Scientist: The target is a bacterial malonate semialdehyde decarboxylase: MTEGRSDKEIKNIMDTVQDCSVEAFSVPIRDRYQIVTEHKPGRMILLDTGLGFERSEEAIVIQVFTSPRATINKNKFYKLLSKKLQENCNLDPKDLLISVMTNTDVDWSFGFGETQYLSGELPKDDKS

The starting binder is an antibody Fv: VH: QVQLQESGAEVMKPGASVKISCKATGYVFTKSAVEWMKQRPGGGLEYIGEIKPRYSKTYYNEKFKGKATFTADTSSNTAYMQLSSLTSEDSAVYYCARWDEGEHYWGQGTTLTVSS VL: DIELTQSPATLSVTPGDSVSLSCRASQSVTDHLHWYQQKSHEPPRLLIKYATQLASGIPSRFSGSGSGTDFTLSINSVETEDFGMYFCGQDYRVQSTFGGGTKLEIK

Predicted starting complex, target first:
Amino acid sequence: MTEGRSDKEIKNIMDTVQDCSVEAFSVPIRDRYQIVTEHKPGRMILLDTGLGFERSEEAIVIQVFTSPRATINKNKFYKLLSKKLQENCNLDPKDLLISVMTNTDVDWSFGFGETQYLSGELPKDDKS
Amino acid sequence: QVQLQESGAEVMKPGASVKISCKATGYVFTKSAVEWMKQRPGGGLEYIGEIKPRYSKTYYNEKFKGKATFTADTSSNTAYMQLSSLTSEDSAVYYCARWDEGEHYWGQGTTLTVSS
Amino acid sequence: DIELTQSPATLSVTPGDSVSLSCRASQSVTDHLHWYQQKSHEPPRLLIKYATQLASGIPSRFSGSGSGTDFTLSINSVETEDFGMYFCGQDYRVQSTFGGGTKLEIK
């Protein structure tokens, strides 16, 4: 996101994104890993790919790294996040860009140099 | 020191309009929203809406759409709320407020009395 | 709108008593619930932010607990300056709402 949001606004966005992830992907509440990056003015260029709309200076990009998710759950996530960010944070739906990057259980190490999904220390996330 | 200074008390006739000001000092005016609240006698607080001065982005409680209009002047660090078509139901204390560094700052309140 | 219901409406106590005030939300607000004190002819003053965090300059006899829909403000050993109105407010949604208030008065 472009810099200039207050800590309160950023917290509201982060909490809203987590709530939507829990609802759409059925993840555990403690499965929360979020990094916010702020950029100087002019350092985010977000066009429309010819879809026929303009974004404001409040545009945000949400990039999600996750294990495989069904198309129906991803579509639920996009719709829910657009709705909830508008309701909670007054974010215009045109200002929300979402990209989901799919990986696998072996692609995660949560610490100690271990793969906790493979060792069995964490349950595999196949409920969605 | 963060301060929100509201304009003085107003006595108005029904059908008139009033503009209440909220001058901000001691913080970055454009960083967070200026919120507006109504408190009628008997103590209940109602959220009217907010303005983010950075891009003049507004949100209005549906109940106050058409009643309240927000503006902000970044050169004077002042937010404004205009109330139109006043009735006795608009008689209340009006607060501006904002969050800054984990604190919620409130103006001193502007008392509006609408009487025929 | 998320409705906040405060109880009791009035609480009469003697200085030195410990009290608890309740705020219940019609749907989850996560931890986005704040507590305010308001004395006669003054603006509200933030006491507790995000359900449990003490605001700057607030005495440690005040505390908050809860999350989701059920929240409590506690005052350990009420002092004479604590009498007044107490409100909860949520800003989980941009459409913020407030409870009806609890009056804390001397018995």

What is the site like?

Colleague: Numbering runs sequentially along each chain, without an antibody scheme. A target helix carrying Lys8, Lys11, Asn12, Asp15 and Asp19 mostly faces the light chain. The heavy chain meets the target's N-terminal loop, Glu57 and Glu58, and both chains reach the stretch from target Glu87 to Asn90. All structures and binding effects here are computed rather than measured.

Scientist: The first trial changes heavy Ser32 to His, heavy Lys57 to Tyr and light His32 to Tyr. What happens?

Colleague: Computed binding goes down sharply. Heavy Lys57 starts with a salt bridge to target Glu58, and light His32 with hydrogen bonds to target Asn12 and Asp15. Losing either could hurt, but the variant has no reliable structure to consult.

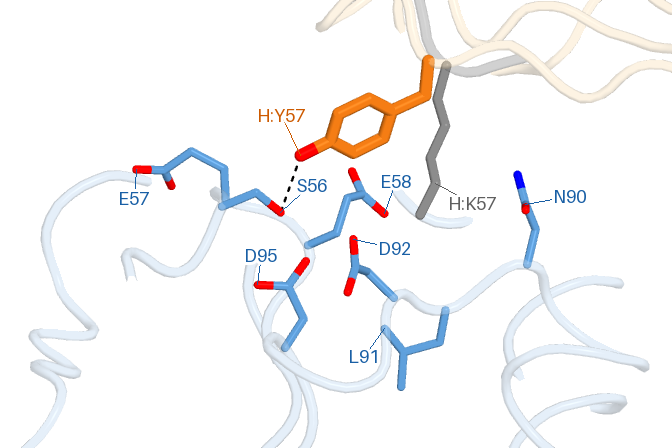
Heavy Lys57 to Tyr near target Glu58 and Asn90, with the old side chain gray, the new one orange and target residues blue. These views use one predicted model apiece and draw its polar contacts as dashes; the text goes by what most predictions agree on, which may be fewer bonds.

Scientist: What about light His32 to Asp with light Arg93 to Tyr?

Colleague: Again computed binding goes far down. The binder's placement is uncertain, but Asp could repel target Asp15, the histidine's partner. That may outweigh any relief from removing a positive charge beside target Lys84.

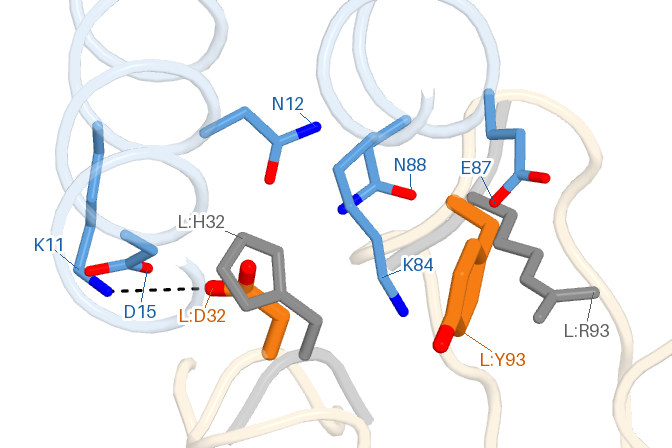
Light His32 to Asp and light Arg93 to Tyr, with target Asn12, Asp15 and Lys84.

Scientist: And heavy Tyr59 to Ile, light Thr30 to Ile and light Asp31 to Tyr?

Colleague: They send computed binding steeply down. Originally, heavy Tyr59 rests against target Asn90, light Thr30 grazes target Asp19, and light Asp31 sits near the like-charged target Asp15. Without a dependable new structure, the cause stays open.

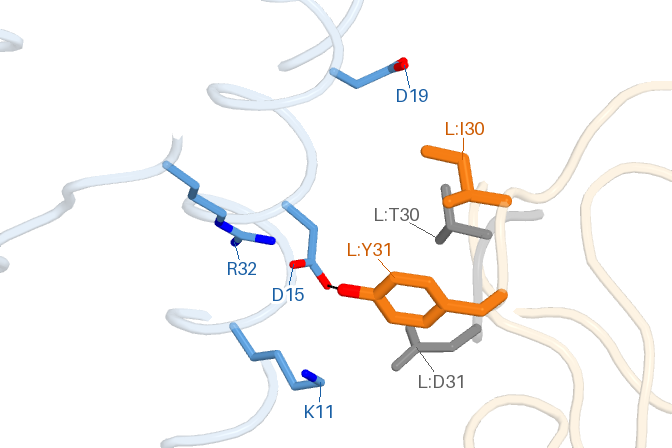
Light Asp31 to Tyr and light Thr30 to Ile, with target Lys11, Asp15 and Asp19.

Scientist: How does light Val94 to Thr fare alone?

Colleague: Computed binding goes down a long way. Valine lies against target Asn90 while its backbone hydrogen-bonds to the backbone of target Glu87 and Asn88. Threonine is similar in shape, so its polarity may be the trouble, though the variant cannot be placed reliably.

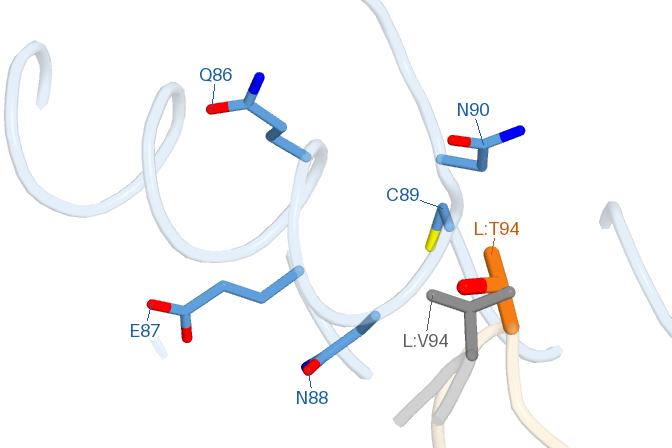
Light Val94 to Thr, with target Glu87, Asn88 and Asn90.

Scientist: What of heavy Lys57 to His with light Thr30 to Arg?

Colleague: Computed binding holds level, so the starting design remains the current lead. The arginine forms salt bridges with target Asp15 and Asp19. The histidine, however, lacks the lysine's bridge to target Glu58 and hydrogen bond to the target Asn90 backbone. Gain and loss may cancel.

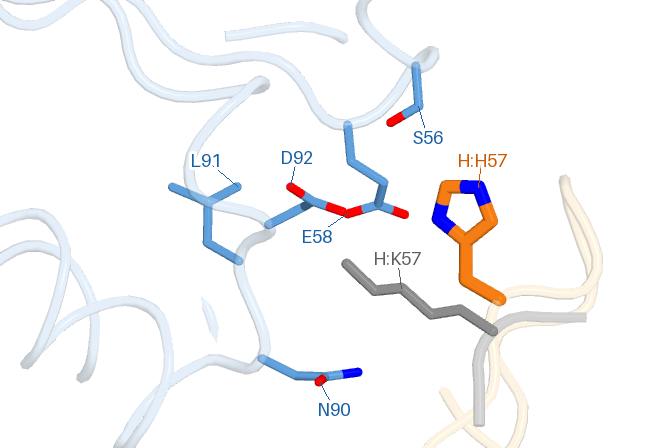
Heavy Lys57 to His, with target Glu58 and Asn90.

Scientist: And light Asp31 to His with light Tyr92 to Lys?

Colleague: There is little change in computed binding. The histidine hydrogen-bonds to target Lys11 and Asp15, and the lysine replaces a hydrogen bond to target Asp19 with a salt bridge. Lost packing against target Asn88 and Asn12 may offset this.

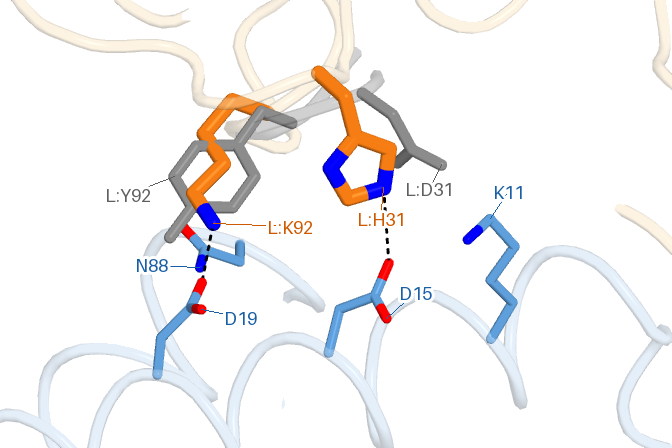
Light Asp31 to His and light Tyr92 to Lys, with target Lys11, Asp15 and Asp19.

Scientist: What does light Thr30 to Arg do by itself?

Colleague: Computed binding goes up, making this the current lead. Where threonine only brushes target Asp19, the long, positive arginine pairs with both Asp15 and Asp19, despite target Arg32 nearby. This also implies that heavy Lys57 to His cancels the benefit in the earlier pairing.

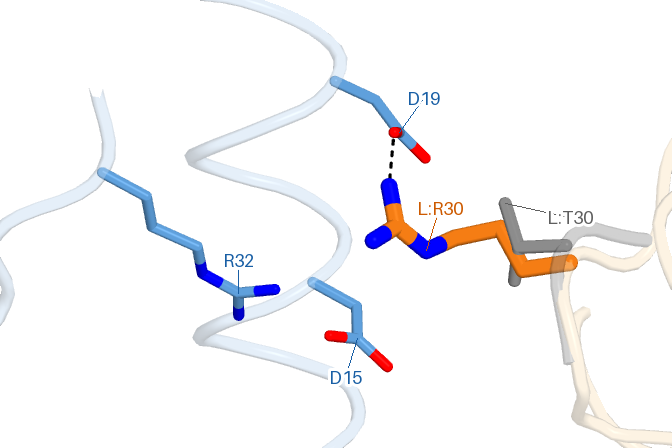
Light Thr30 to Arg, with target Asp15, Asp19 and Arg32.

Scientist: Next is heavy Tyr55 to Leu with light Tyr92 to Trp.

Colleague: Up goes computed binding, and both substitutions join the current lead. Tryptophan gives up the hydrogen bond to target Asp19, but its broad ring covers target Asn12, Asp15 and Thr16 as well as Asn88. Leucine contacts target Glu58 instead of Glu57, which now forms a salt bridge with heavy Arg54. Either substitution could supply the gain.

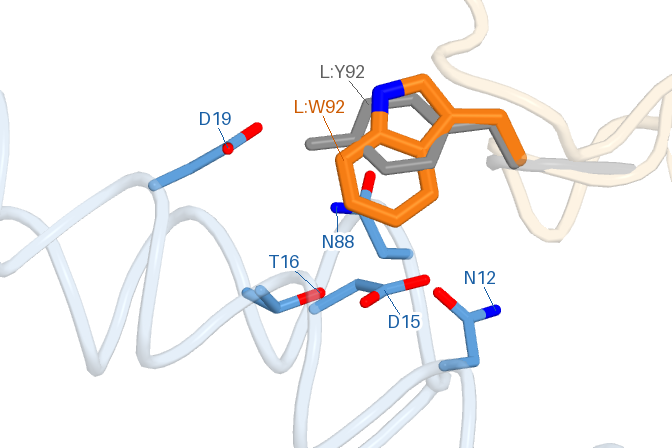
Light Tyr92 to Trp, with target Asn12, Asp15, Thr16 and Asn88.

Scientist: What about heavy Leu55 to Tyr with heavy Tyr59 to Lys?

Colleague: That takes computed binding far down. The restored tyrosine returns to target Glu57, whose bridge with heavy Arg54 disappears, and the lysine scarcely reaches target Asn90, where the old ring sat. Both losses may matter.

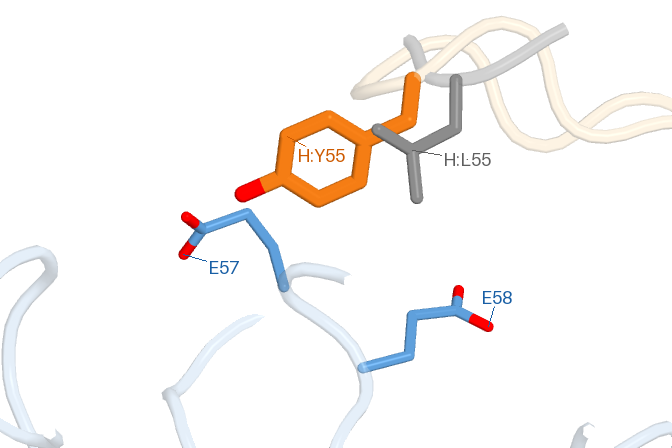
Heavy Leu55 to Tyr, with target Glu57 and Glu58.

Scientist: And heavy Arg54 to Gly with heavy Lys57 to Trp?

Colleague: Computed binding goes down. Their salt bridges to target Glu57 and Glu58 vanish, leaving glycine without a lasting contact and tryptophan leaning on target Asn90. This acidic loop appears to prefer positive partners.

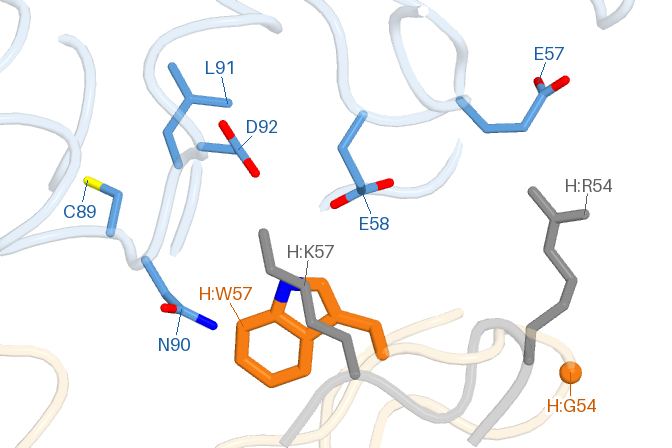
Heavy Lys57 to Trp and heavy Arg54 to Gly, with target Glu57, Glu58 and Asn90.

Scientist: How about heavy Thr30 to His, heavy Asp100 to Glu and light Val94 to Ile?

Colleague: Computed binding stays about the same, so none is kept. The two heavy positions make little or no contact. Isoleucine retains the backbone bond to target Glu87, adds one to Asn88 and touches Asn90, consistent with a nonpolar side chain suiting this spot.

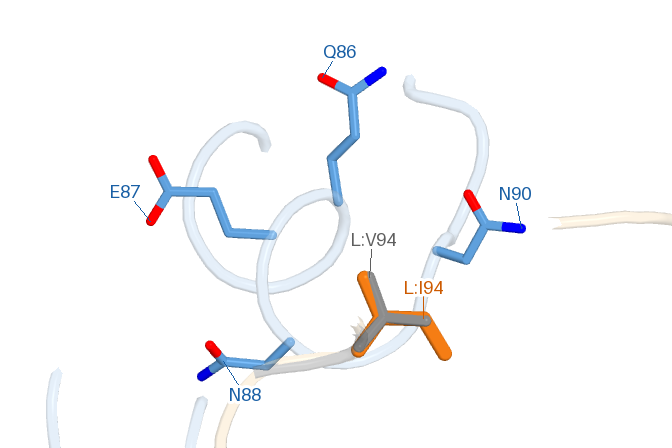
Light Val94 to Ile, with target Glu87, Asn88 and Asn90.

Scientist: What follows from heavy Lys31 to Ala, light His32 to Tyr and light Trp92 to Tyr?

Colleague: Computed binding goes down heavily. In the current lead, these residues respectively touch target Gly4, hydrogen-bond to target Asp15 and cover the helix. No trustworthy structure emerges, although replacing light His32 again coincides with a large drop.

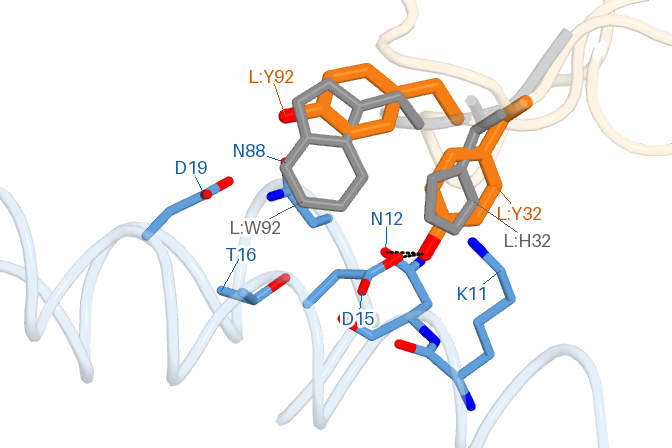
Light His32 to Tyr and light Trp92 to Tyr, with target Asn12, Asp15 and Asn88.

Scientist: And light Arg30 to His, light Asp31 to Tyr and light Trp92 to Asn?

Colleague: These drive computed binding far down. They remove the salt-bridge partners of target Asp15, Asp19 and Lys11, along with the large ring against the helix. That is probably too much to lose together, but the new arrangement is uncertain.

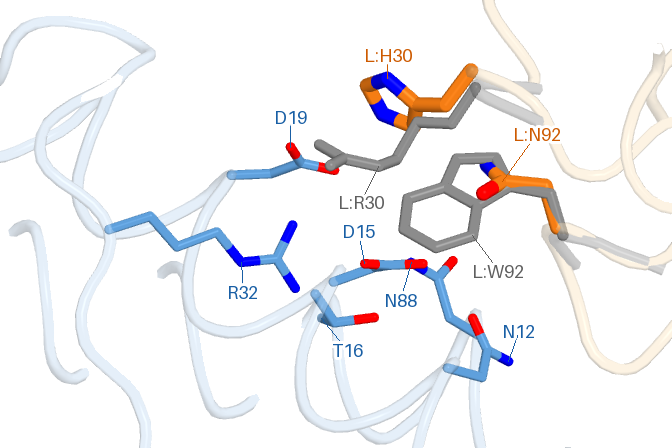
Light Arg30 to His and light Trp92 to Asn, with target Asn12, Asp15 and Asp19.

Scientist: What about heavy Phe29 to Leu, heavy Lys31 to Ser and light Arg30 to Asn?

Colleague: Computed binding hardly moves, and the current lead stands. The arginine's salt bridges go, as does the one from heavy Arg54, while heavy position 29 stays off the target. Serine hydrogen-bonds to the target Gly4 backbone and light Trp92 reaches target Asp19, which may compensate, though the contacts don't fully explain the result.

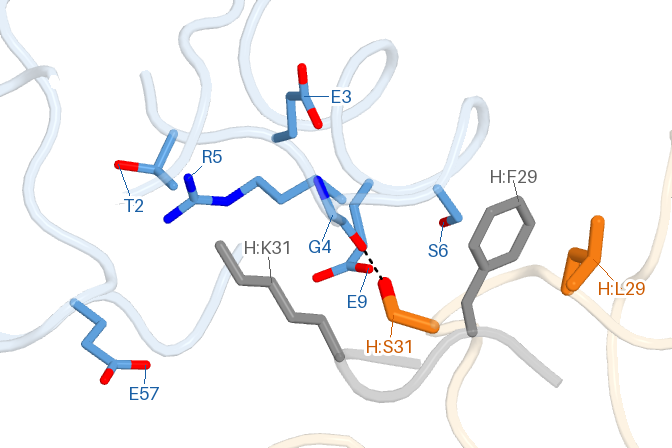
Heavy Lys31 to Ser and heavy Phe29 to Leu, with target Glu3, Gly4 and Arg5.

Scientist: And heavy Thr30 to His alone?

Colleague: It leaves computed binding essentially unchanged and is not kept. Unlike threonine, histidine reaches target Ser6, but that contact seems to add little.

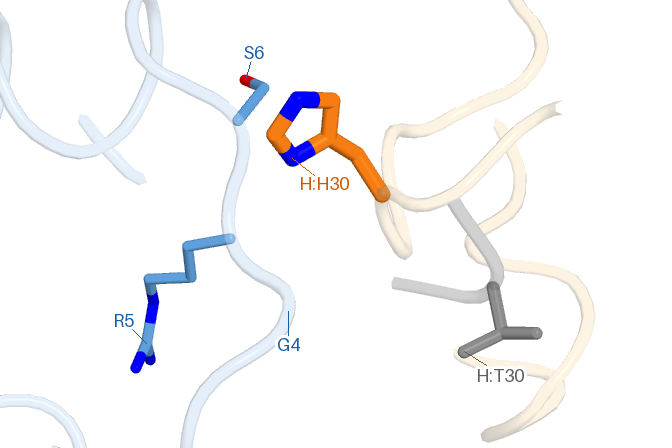
Heavy Thr30 to His near target Gly4, Arg5 and Ser6, with the old binder laid onto the new pose.

Scientist: What about heavy Thr30 to His, heavy His104 to Glu and light Tyr50 to Trp?

Colleague: Computed binding goes up, and all three enter the current lead. Tryptophan lies against target Lys8 and Lys11, where tyrosine meets only Lys11. The glutamate just grazes target Lys8, and the new histidine has no stable contact. Elsewhere, heavy Glu35 pairs with target Lys8, and heavy Trp99 and Gly102 hydrogen-bond to target Asp7. A wider ring and extra negative charge plausibly suit these lysines, but their contributions cannot be separated.

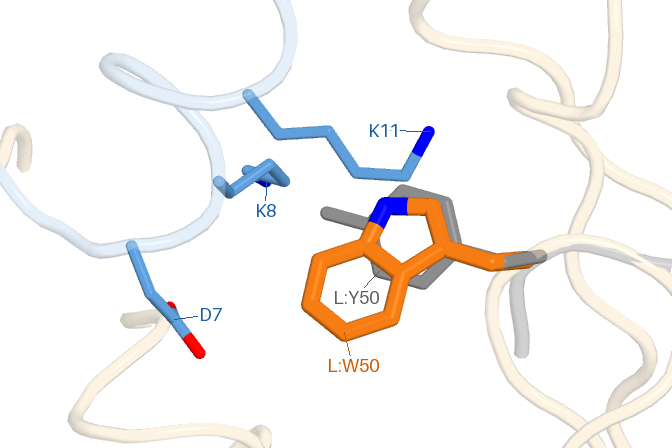
Light Tyr50 to Trp, with target Asp7, Lys8 and Lys11.

Scientist: How does heavy Tyr59 to Arg fare?

Colleague: It brings computed binding down. Arginine still contacts target Asn90, but light Val94 loses its backbone bond to target Asn88, and light Arg93 its packing against target Glu87. Tyrosine may help hold that neighboring loop in place.

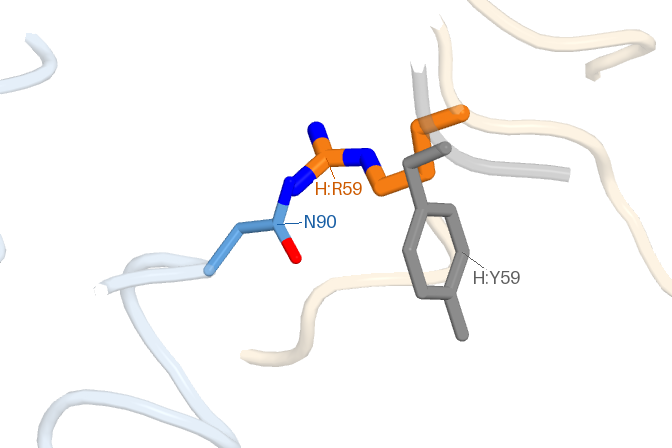
Heavy Tyr59 to Arg, with target Asn90.

Scientist: Which design is best overall?

Colleague: The one combining heavy Thr30 to His, Tyr55 to Leu and His104 to Glu with light Thr30 to Arg, Tyr50 to Trp and Tyr92 to Trp. Its computed binding is far above the start, and its interface is confidently predicted.

Its sequence is: VH: QVQLQESGAEVMKPGASVKISCKATGYVFHKSAVEWMKQRPGGGLEYIGEIKPRLSKTYYNEKFKGKATFTADTSSNTAYMQLSSLTSEDSAVYYCARWDEGEEYWGQGTTLTVSS VL: DIELTQSPATLSVTPGDSVSLSCRASQSVRDHLHWYQQKSHEPPRLLIKWATQLASGIPSRFSGSGSGTDFTLSINSVETEDFGMYFCGQDWRVQSTFGGGTKLEIK

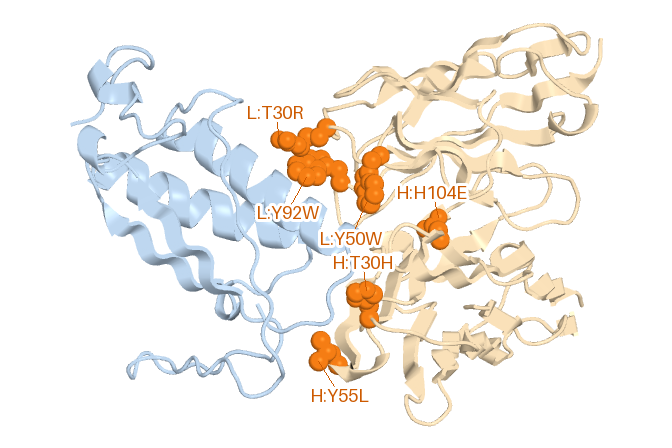
The whole final complex, with the target pale blue, the binder pale orange and side chains that differ from the start as orange spheres.

Scientist: So what does this target want from a binder?

Colleague: Along the target helix, the predictions favor complementary charges and broad rings. Light Arg30, facing target Asp15 and Asp19, is the only gain shown in isolation, although Asn is tolerated there alongside other substitutions. Light Asp91 and heavy Glu35 pair with target Lys8. Tryptophans at light 50 and 92 widen the packing, each as part of a favorable combination.

At target Glu57 and Glu58, the predictions favor positive heavy Lys52, Arg54 and Lys57, with Leu at heavy 55. Near target Asn90, they favor Tyr at heavy 59 and nonpolar Val or Ile at light 94.

They argue against Thr at light 94, Arg at heavy 59, and stripping positive charge from opposite the acidic loop. Light His32 also looks worth keeping, since every trial replacing it sends computed binding far down, though always with other substitutions present.